# Shaping a minibinder against a DUF739 family protein

Let us begin with the surface that the binder covered. On our target, a DUF739 family protein, it ran from the amino terminus across neighbouring loops and helices, mixing aromatic and aliphatic side chains with polar groups. The binder had 90 residues and faced this patch with its first and third helices. Every structure and every verdict on binding here was computed rather than measured.

The target sequence: MGFDYAKLKGRITEIYGSQSEFAKAMELSERSISLKLNGRVPFSQPEISRALALLNLDVTQASDYFFALKVQ

The starting binder: SLIDAAKELLRIAKEMLKNVDELDSDEETVKFEKELKRLIKELKKILEESEEETEEQQKKLLKLIEKIKKLIVKLIQKFIEAIMKRAANQ

Predicted structure:
């Protein structure tokens, strides 16, 4: 069990309404976004940087959205 | 698991180190690169030694994960700054 993307998914819905619209903005396929959000494929540094800008997040918030640990 | 998170973090950290030449080689960036390389070696060693997550090992992994996350965030800042600098000069 890697990183927890629940907060990121919520922000995507808030800003873009759907993962499909977010994928368009990221210039990635819907499959690629789905695999990343399900923890199958990690986000790369360029992808994290782009996502932060698209989601109106400061880099200091990156850990909360992309590197959140699931404590259970 | 913490091990899964550590493996993902290791993959991201290695990718960033491959691309660090795209950044200005200022003193701060060189320090971040050096420290990240050191922490990656330490994380690899812990991952090679473990078969199961004990409480003690979880504490060690958490400490390393948090240190590496902080350095990754600092380097992401540097990459964002480099992108913005290139855009302004375009």
């Amino acid at each position: 069990m890697g990183f927890d993307y629940a907060k990121l998914k919520g922000r995507i819905t808030e800003i873009y309404g759907s993962q499909s619209e977010f994928a368009k903005a990221m210039e990635l396929s819907e499959r690629s976004i789905s695999l990343k959000l399900n923890g199958r494929v990690p986000f790369s540094q360029p992808e994290i940087s782009r996502a932060l800008a698209l989601l109106n997040l400061d880099v200091t918030q990156a850990s909360d959205y992309f590197f959140a640990l699931k404590v259970q | 698991s913490l091990i899964d998170a550590a493996k993902e973090l290791l993959r991201i950290a290695k990718e960033m180190l491959k691309n660090v030449d795209e950044l200005d080689s200022d003193e701060e960036t060189v320090k971040f690169e050096k420290e990240l390389k050191r922490l990656i070696k330490e994380l690899k060693k812990i991952l090679e030694e473990s078969e199961e997550e004990t409480e003690e090992q979880q504490k060690k992994l958490l400490k390393l994960i948090e240190k590496i996350k902080k350095l990754i965030v600092k380097l992401i800042q540097k990459f964002i700054e480099a992108i913005m600098k290139r855009a302004a000069n375009q």

Each mutant was made from the running best, initially this starting binder, and compared with it. Residues belong to the binder unless I assign them to the target.

## V73→Y

V73, on helix 3, rested against target V59. The predicted effect of V73→Y on binding was a large reduction. The mutant could not be placed reliably on the target, so we can only suspect that tyrosine was too bulky there.

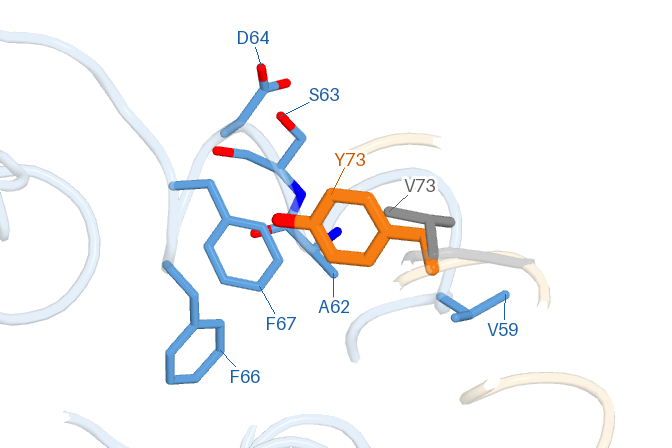
V73→Y laid onto the earlier pose near target V59, S63 and F67, with the old side chain gray, the new one orange and target residues blue. Dashes in these pictures mark polar contacts in a single prediction; the description keeps to bonds found in a majority of the models.

## L9→Q and I12→W

On helix 1, L9 touched target F3 and F67, and I12 shared that F67 ring. The modelled outcome of L9→Q with I12→W was a heavy loss of engagement. No dependable pose emerged. A polar amide may have suited the aromatic patch poorly, or tryptophan may have crowded it.

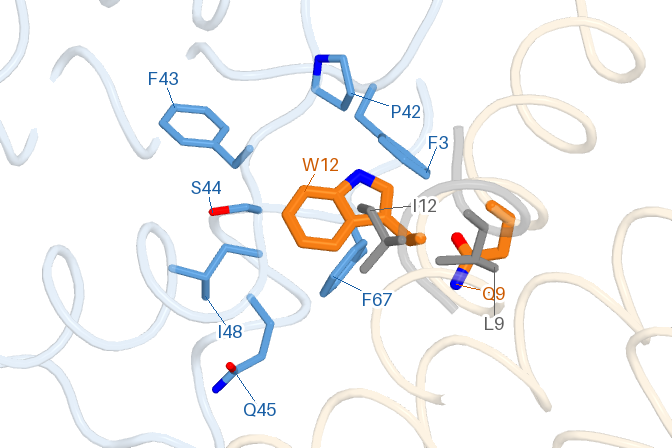
L9→Q and I12→W beside target F3, P42 and F67.

## E15→I and Q77→E

E15, on helix 1, hydrogen-bonded to the backbone of target Q45, while Q77, on helix 3, lay against target V59. For E15→I with Q77→E, the prediction was strongly unfavorable for binding. The pose was uncertain. Isoleucine's side chain cannot make that hydrogen bond, though the new charge at 77 may also have mattered.

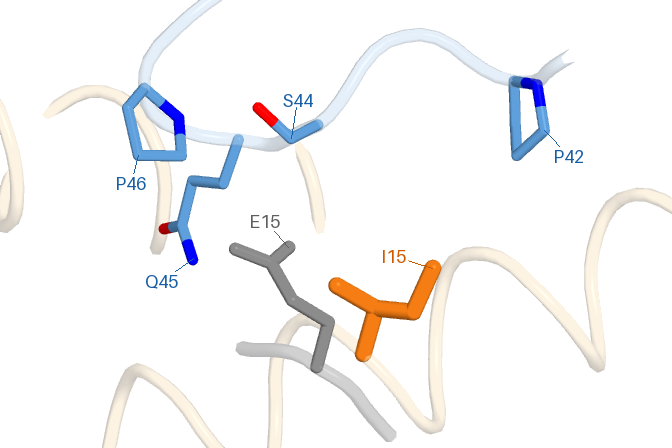
E15→I near target S44, Q45 and P46.

## R11→E and L71→V

R11, on helix 1, leaned on target P42; L71, on helix 3, had no lasting target contact. Judged against the running best, the computed effect of R11→E with L71→V was an improvement in binding, and both were carried forward. Neither new residue touched the target consistently, so the contacts did not explain the gain.

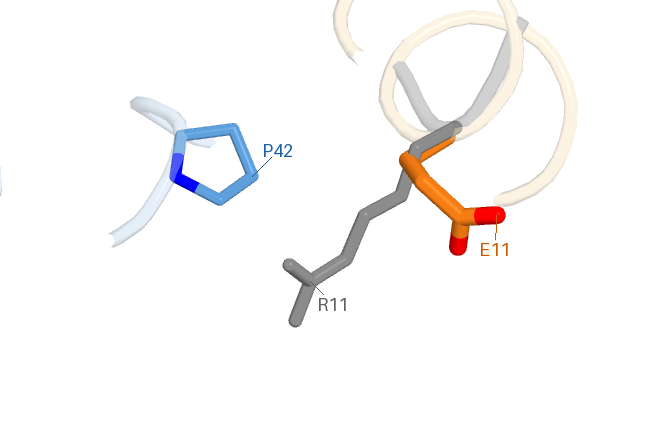
R11→E beside target P42.

## N19→K

N19, farther along helix 1, had no regular partner on the target. The outcome of N19→K for predicted engagement was a loss. Lysine reached target P46, but E15 lost its hydrogen bond to the backbone of target Q45. Perhaps the positive charge, one turn away, drew the glutamate aside.

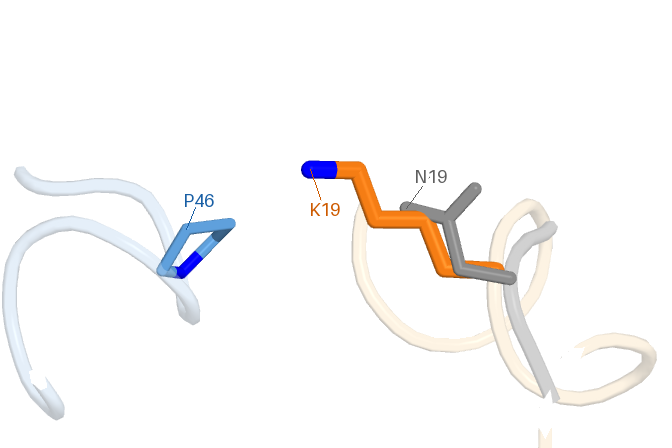
N19→K beside target P46.

## M16→F

M16, on helix 1, sat against target Q45. M16→F came out as unfavorable for modelled binding. The ring touched target Q45 and I48, and E15 also settled against that glutamine, but I80 on helix 3 left target S49 and V59. The rigid ring may have propped that helix away.

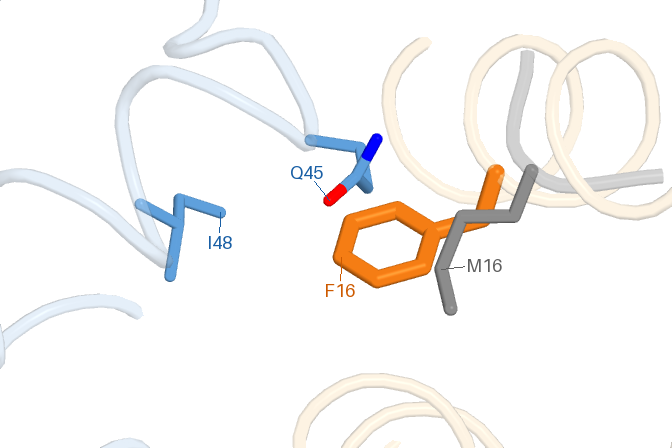
M16→F with target Q45 and I48.

## E15→K and K69→Q

E15 held the backbone of target Q45. K69, on helix 3, hydrogen-bonded to target S63 and the backbone of target F67, and also lay against that phenylalanine. The expected effect of E15→K with K69→Q on binding was a steep reduction. There was no trustworthy pose, possibly because polar attachments on both helices were disturbed together.

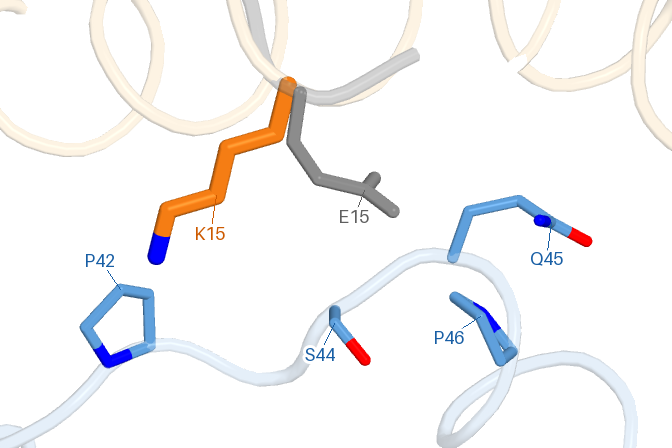
E15→K laid onto the earlier pose near target S44, Q45 and P46.

## E15→F and K69→Y

E15→F and K69→Y put aromatic rings in place of those same partners of target Q45, S63 and F67. The computed outcome for engagement was a large loss. The binder's placement was unresolved; presumably the rings could not reproduce the original hydrogen bonds.

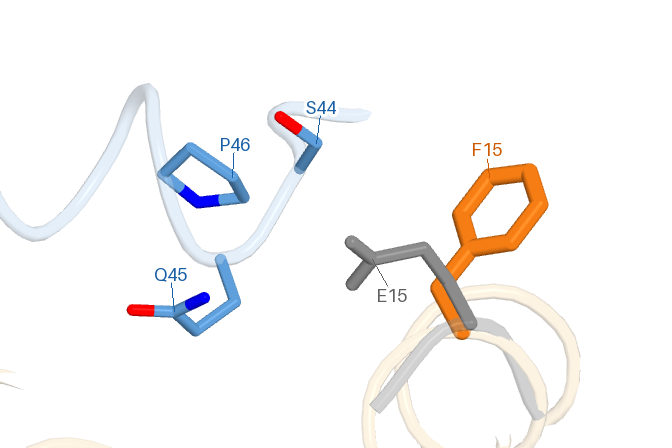
E15→F superimposed on the earlier pose beside target S44, Q45 and P46.

## E15→K

Here E15→K came alone, reversing the charge beside the backbone of target Q45. It was predicted to be unfavorable for binding. Lysine, whose side chain cannot accept a hydrogen bond, found no stable partner, and I12 lost target F67. The milder setback suggested that K69→Q had added to the damage in the earlier pair.

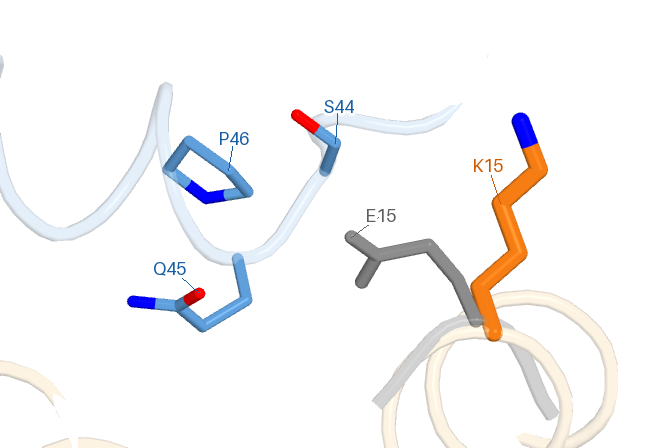
E15→K with target S44, Q45 and P46.

## K69→E

K69→E reversed the charge facing target S63 and F67. Its modelled effect on binding, against the running best, was a reduction. Glutamate still bonded to target S63 and touched target F67, but the backbone hydrogen bond vanished, probably because a carbonyl needs a donor. Meanwhile, V73 lost target V59 and E11 gained target P42.

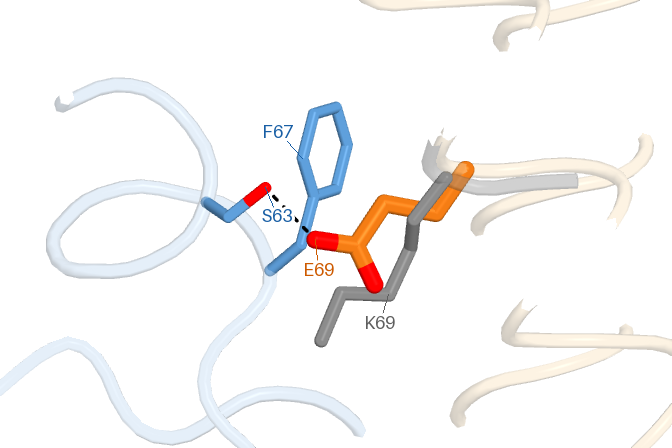
K69→E beside target S63 and F67.

## A5→V and A82→L

A5, on helix 1, nestled against target G2 and F3; A82, on helix 3, made no persistent contact. The outcome of A5→V with A82→L was a severe loss of predicted engagement. Valine added target L69, which L2 lost, and L82 stayed off the interface. Valine may have crowded a tight spot, or leucine may have disturbed the binder itself.

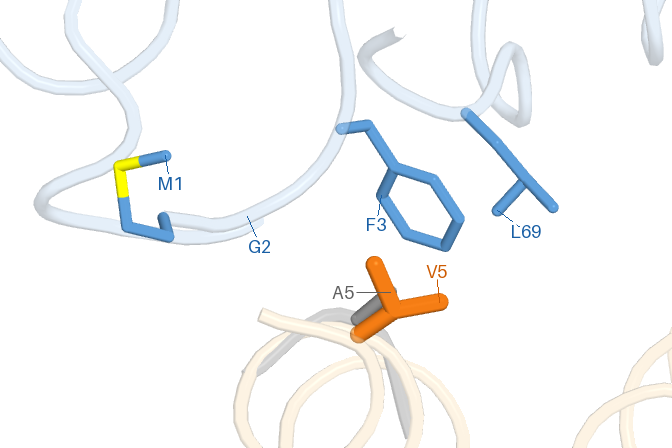
A5→V among target G2, F3 and L69.

## S1→D and A5→Y

S1, in the opening loop, shared a backbone-to-backbone hydrogen bond with target M1, and A5 touched target G2 and F3. For S1→D with A5→Y, the computed verdict on binding was unfavorable. D1 let go of the target. Tyrosine reached target F3, F67 and L69 and bonded to that F67's backbone, while L9 and K69 lost their hold on the same residue. It seemed to displace useful neighbours.

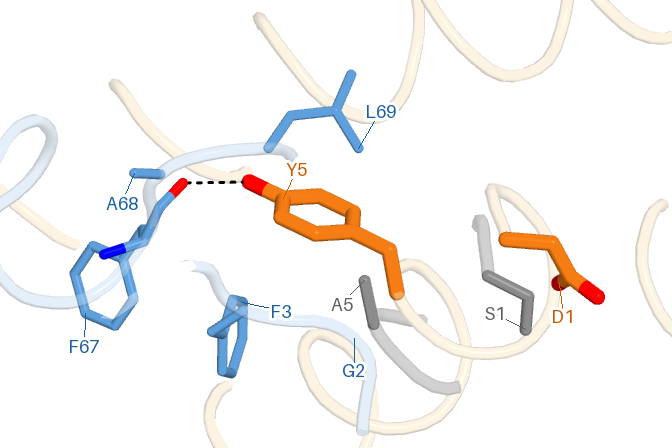
S1→D and A5→Y near target F3, F67 and L69.

## I12→Y and I76→M

I12 touched target F67, and I76, on helix 3, touched target I48 and V59. The predicted effect of I12→Y with I76→M was weaker binding. Tyrosine added target Q45 and I48, methionine traded target I48 for A62, and E15 and N19 gained contacts with target Q45. These additions offered no clear explanation for the decline.

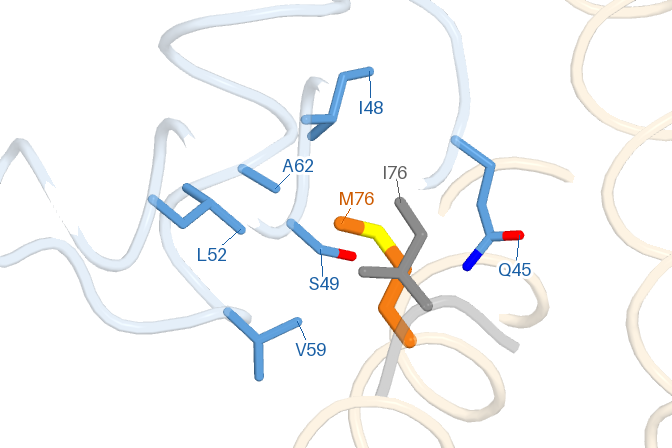
I76→M among target I48, V59 and A62.

## K69→N and V73→S

K69 engaged target S63 and F67, and V73 covered target V59. For modelled engagement, the outcome of K69→N with V73→S was a major loss. No reliable arrangement was found. Asparagine may have been too short to reach lysine's partners, and serine too polar to stand in for valine.

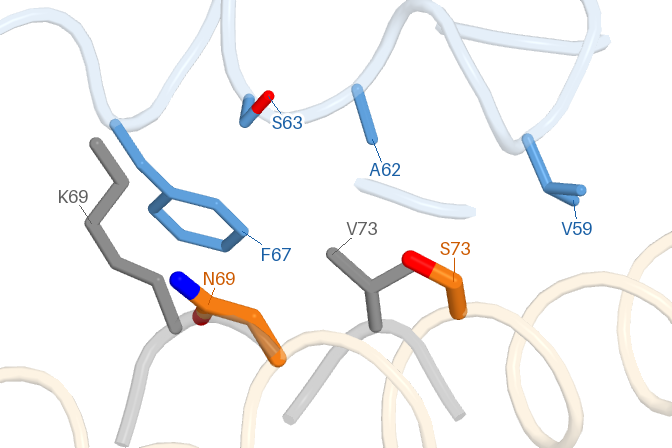
K69→N and V73→S near target V59, S63 and F67.

## D4→L and E8→K

On helix 1, D4 touched target M1 and hydrogen-bonded to its backbone, while E8 lay on target F3. D4→L with E8→K was highly unfavorable for expected binding. Both kept their packing partners, and lysine bonded to the backbone of target G39. However, positions 1 and 4 lost their hydrogen bonds to target M1, and L2 left target L69, suggesting that this end had loosened.

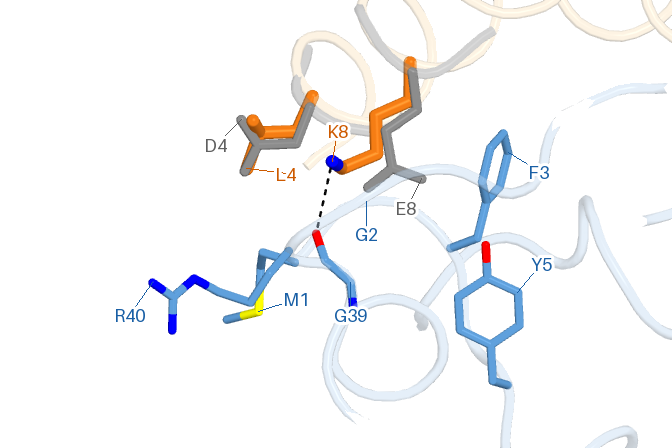
D4→L and E8→K with target M1, F3 and G39.

## E8→F and M16→R

E8 rested on target F3, and M16 on target Q45. The computed effect of E8→F with M16→R on binding was a reduction. Phenylalanine spread over target F3, Y5, G39, V41 and P42, arginine hydrogen-bonded to target Q45, and I12, I76 and F79 found new contacts. Yet S1 and E15 lost their bonds to the target backbone and V73 left target V59, which may have outweighed those gains.

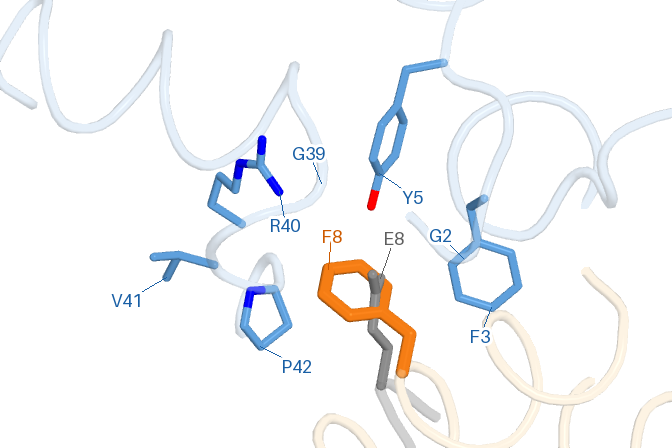
E8→F among target F3, Y5, V41 and P42.

## E8→L

E8→L replaced the glutamate on target F3 with a medium-sized nonpolar side chain. The predicted outcome for engagement was an improvement, and this mutant became the running best. Leucine bridged target F3 and P42, and I12 also reached that proline. It probably matched these nonpolar rings better than a charged group did, without dislodging its neighbours.

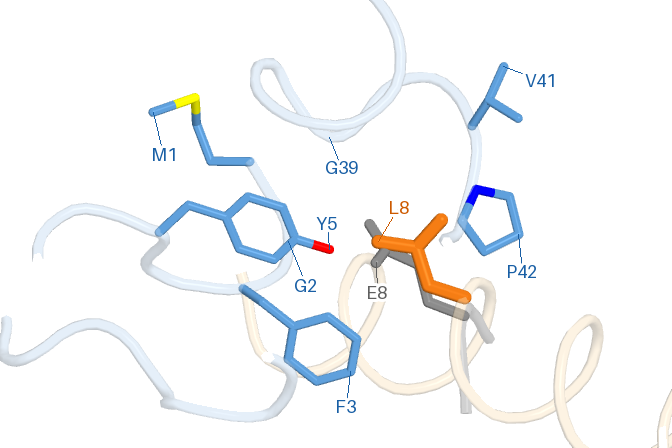
E8→L beside target F3 and P42.

## I76→L and I83→E

By now I76 touched target I48, V59 and F67, while I83, also on helix 3, had no consistent contact. I76→L with I83→E was favorable for modelled binding, and both were kept. Leucine retained only target I48, and I80 lost target S49, but E15 settled against target Q45 and N19 hydrogen-bonded to it. The binder may have seated better around that glutamine, though neither substitution was tested alone.

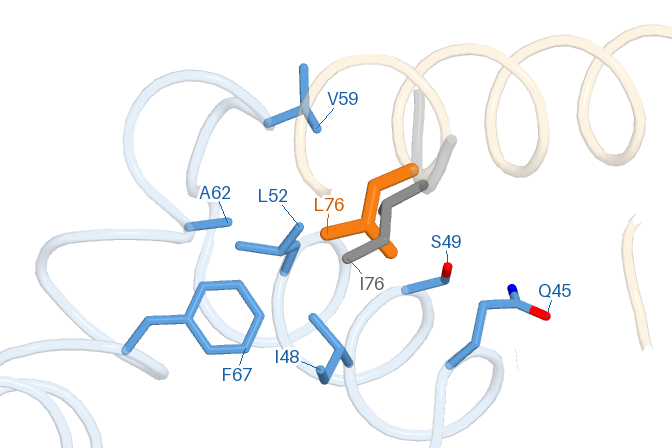
I76→L among target Q45, I48, V59 and F67.

## L8→E and E11→R

L8 spanned target F3 and P42, and E11 now touched that proline too. L8→E and E11→R restored the starting residues, and their expected effect on binding was a reduction. Arginine touched target P42, but positions 8 and 12 no longer did. L2 lost target L69 and K69 its bond to target S63, although L76 gained target V59. This fitted a benefit from leucine at 8, without isolating position 11.

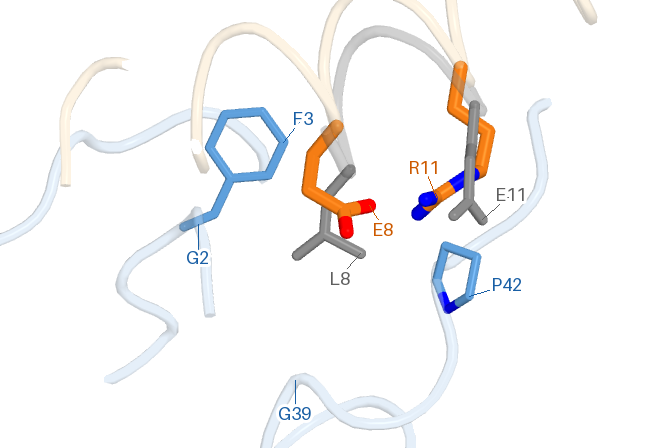
L8→E and E11→R near target F3 and P42.

## The design with E8→L, R11→E, L71→V, I76→L and I83→E

The overall best carried these five substitutions. Its predicted binding was far better than the starting binder's, and its interface was modelled with confidence.

Its sequence: SLIDAAKLLLEIAKEMLKNVDELDSDEETVKFEKELKRLIKELKKILEESEEETEEQQKKLLKLIEKIKKVIVKLLQKFIEAEMKRAANQ

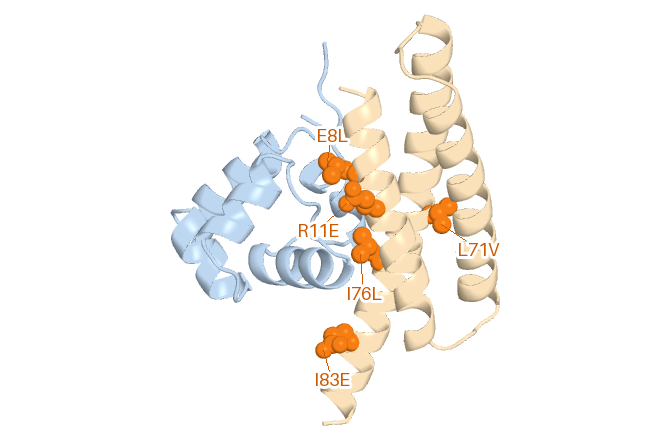
The whole final complex, with the target pale blue, the binder pale orange and the side chains changed from the start as orange spheres.

So what did this target want? On helix 1, the predictions favored medium-sized aliphatic side chains, L8, L9 and I12, over target F3, P42 and F67. Beside them sat a small A5 against target G2 and a flexible M16 against target Q45. On helix 3, they favored a similar face, with I72, V73, L76 and I80 covering target F67, V59 and I48. Only leucine at 8 earned individual credit; the other retained substitutions arrived in pairs.

Around that nonpolar core, the predictions favored keeping the hydrogen bonds: an acceptor at 15 for the backbone of target Q45, a long donor at 69 for target S63 and the backbone of target F67, and the pairing of S1 with target M1.

They disfavored reversing the charge at 15 or 69, lysine at 19, and every mutant that brought a new aromatic ring to the interface, though most of those carried another substitution too. Larger side chains often touched more of the target while predicted binding fell, so when you see a new contact, ask what its neighbours gave up.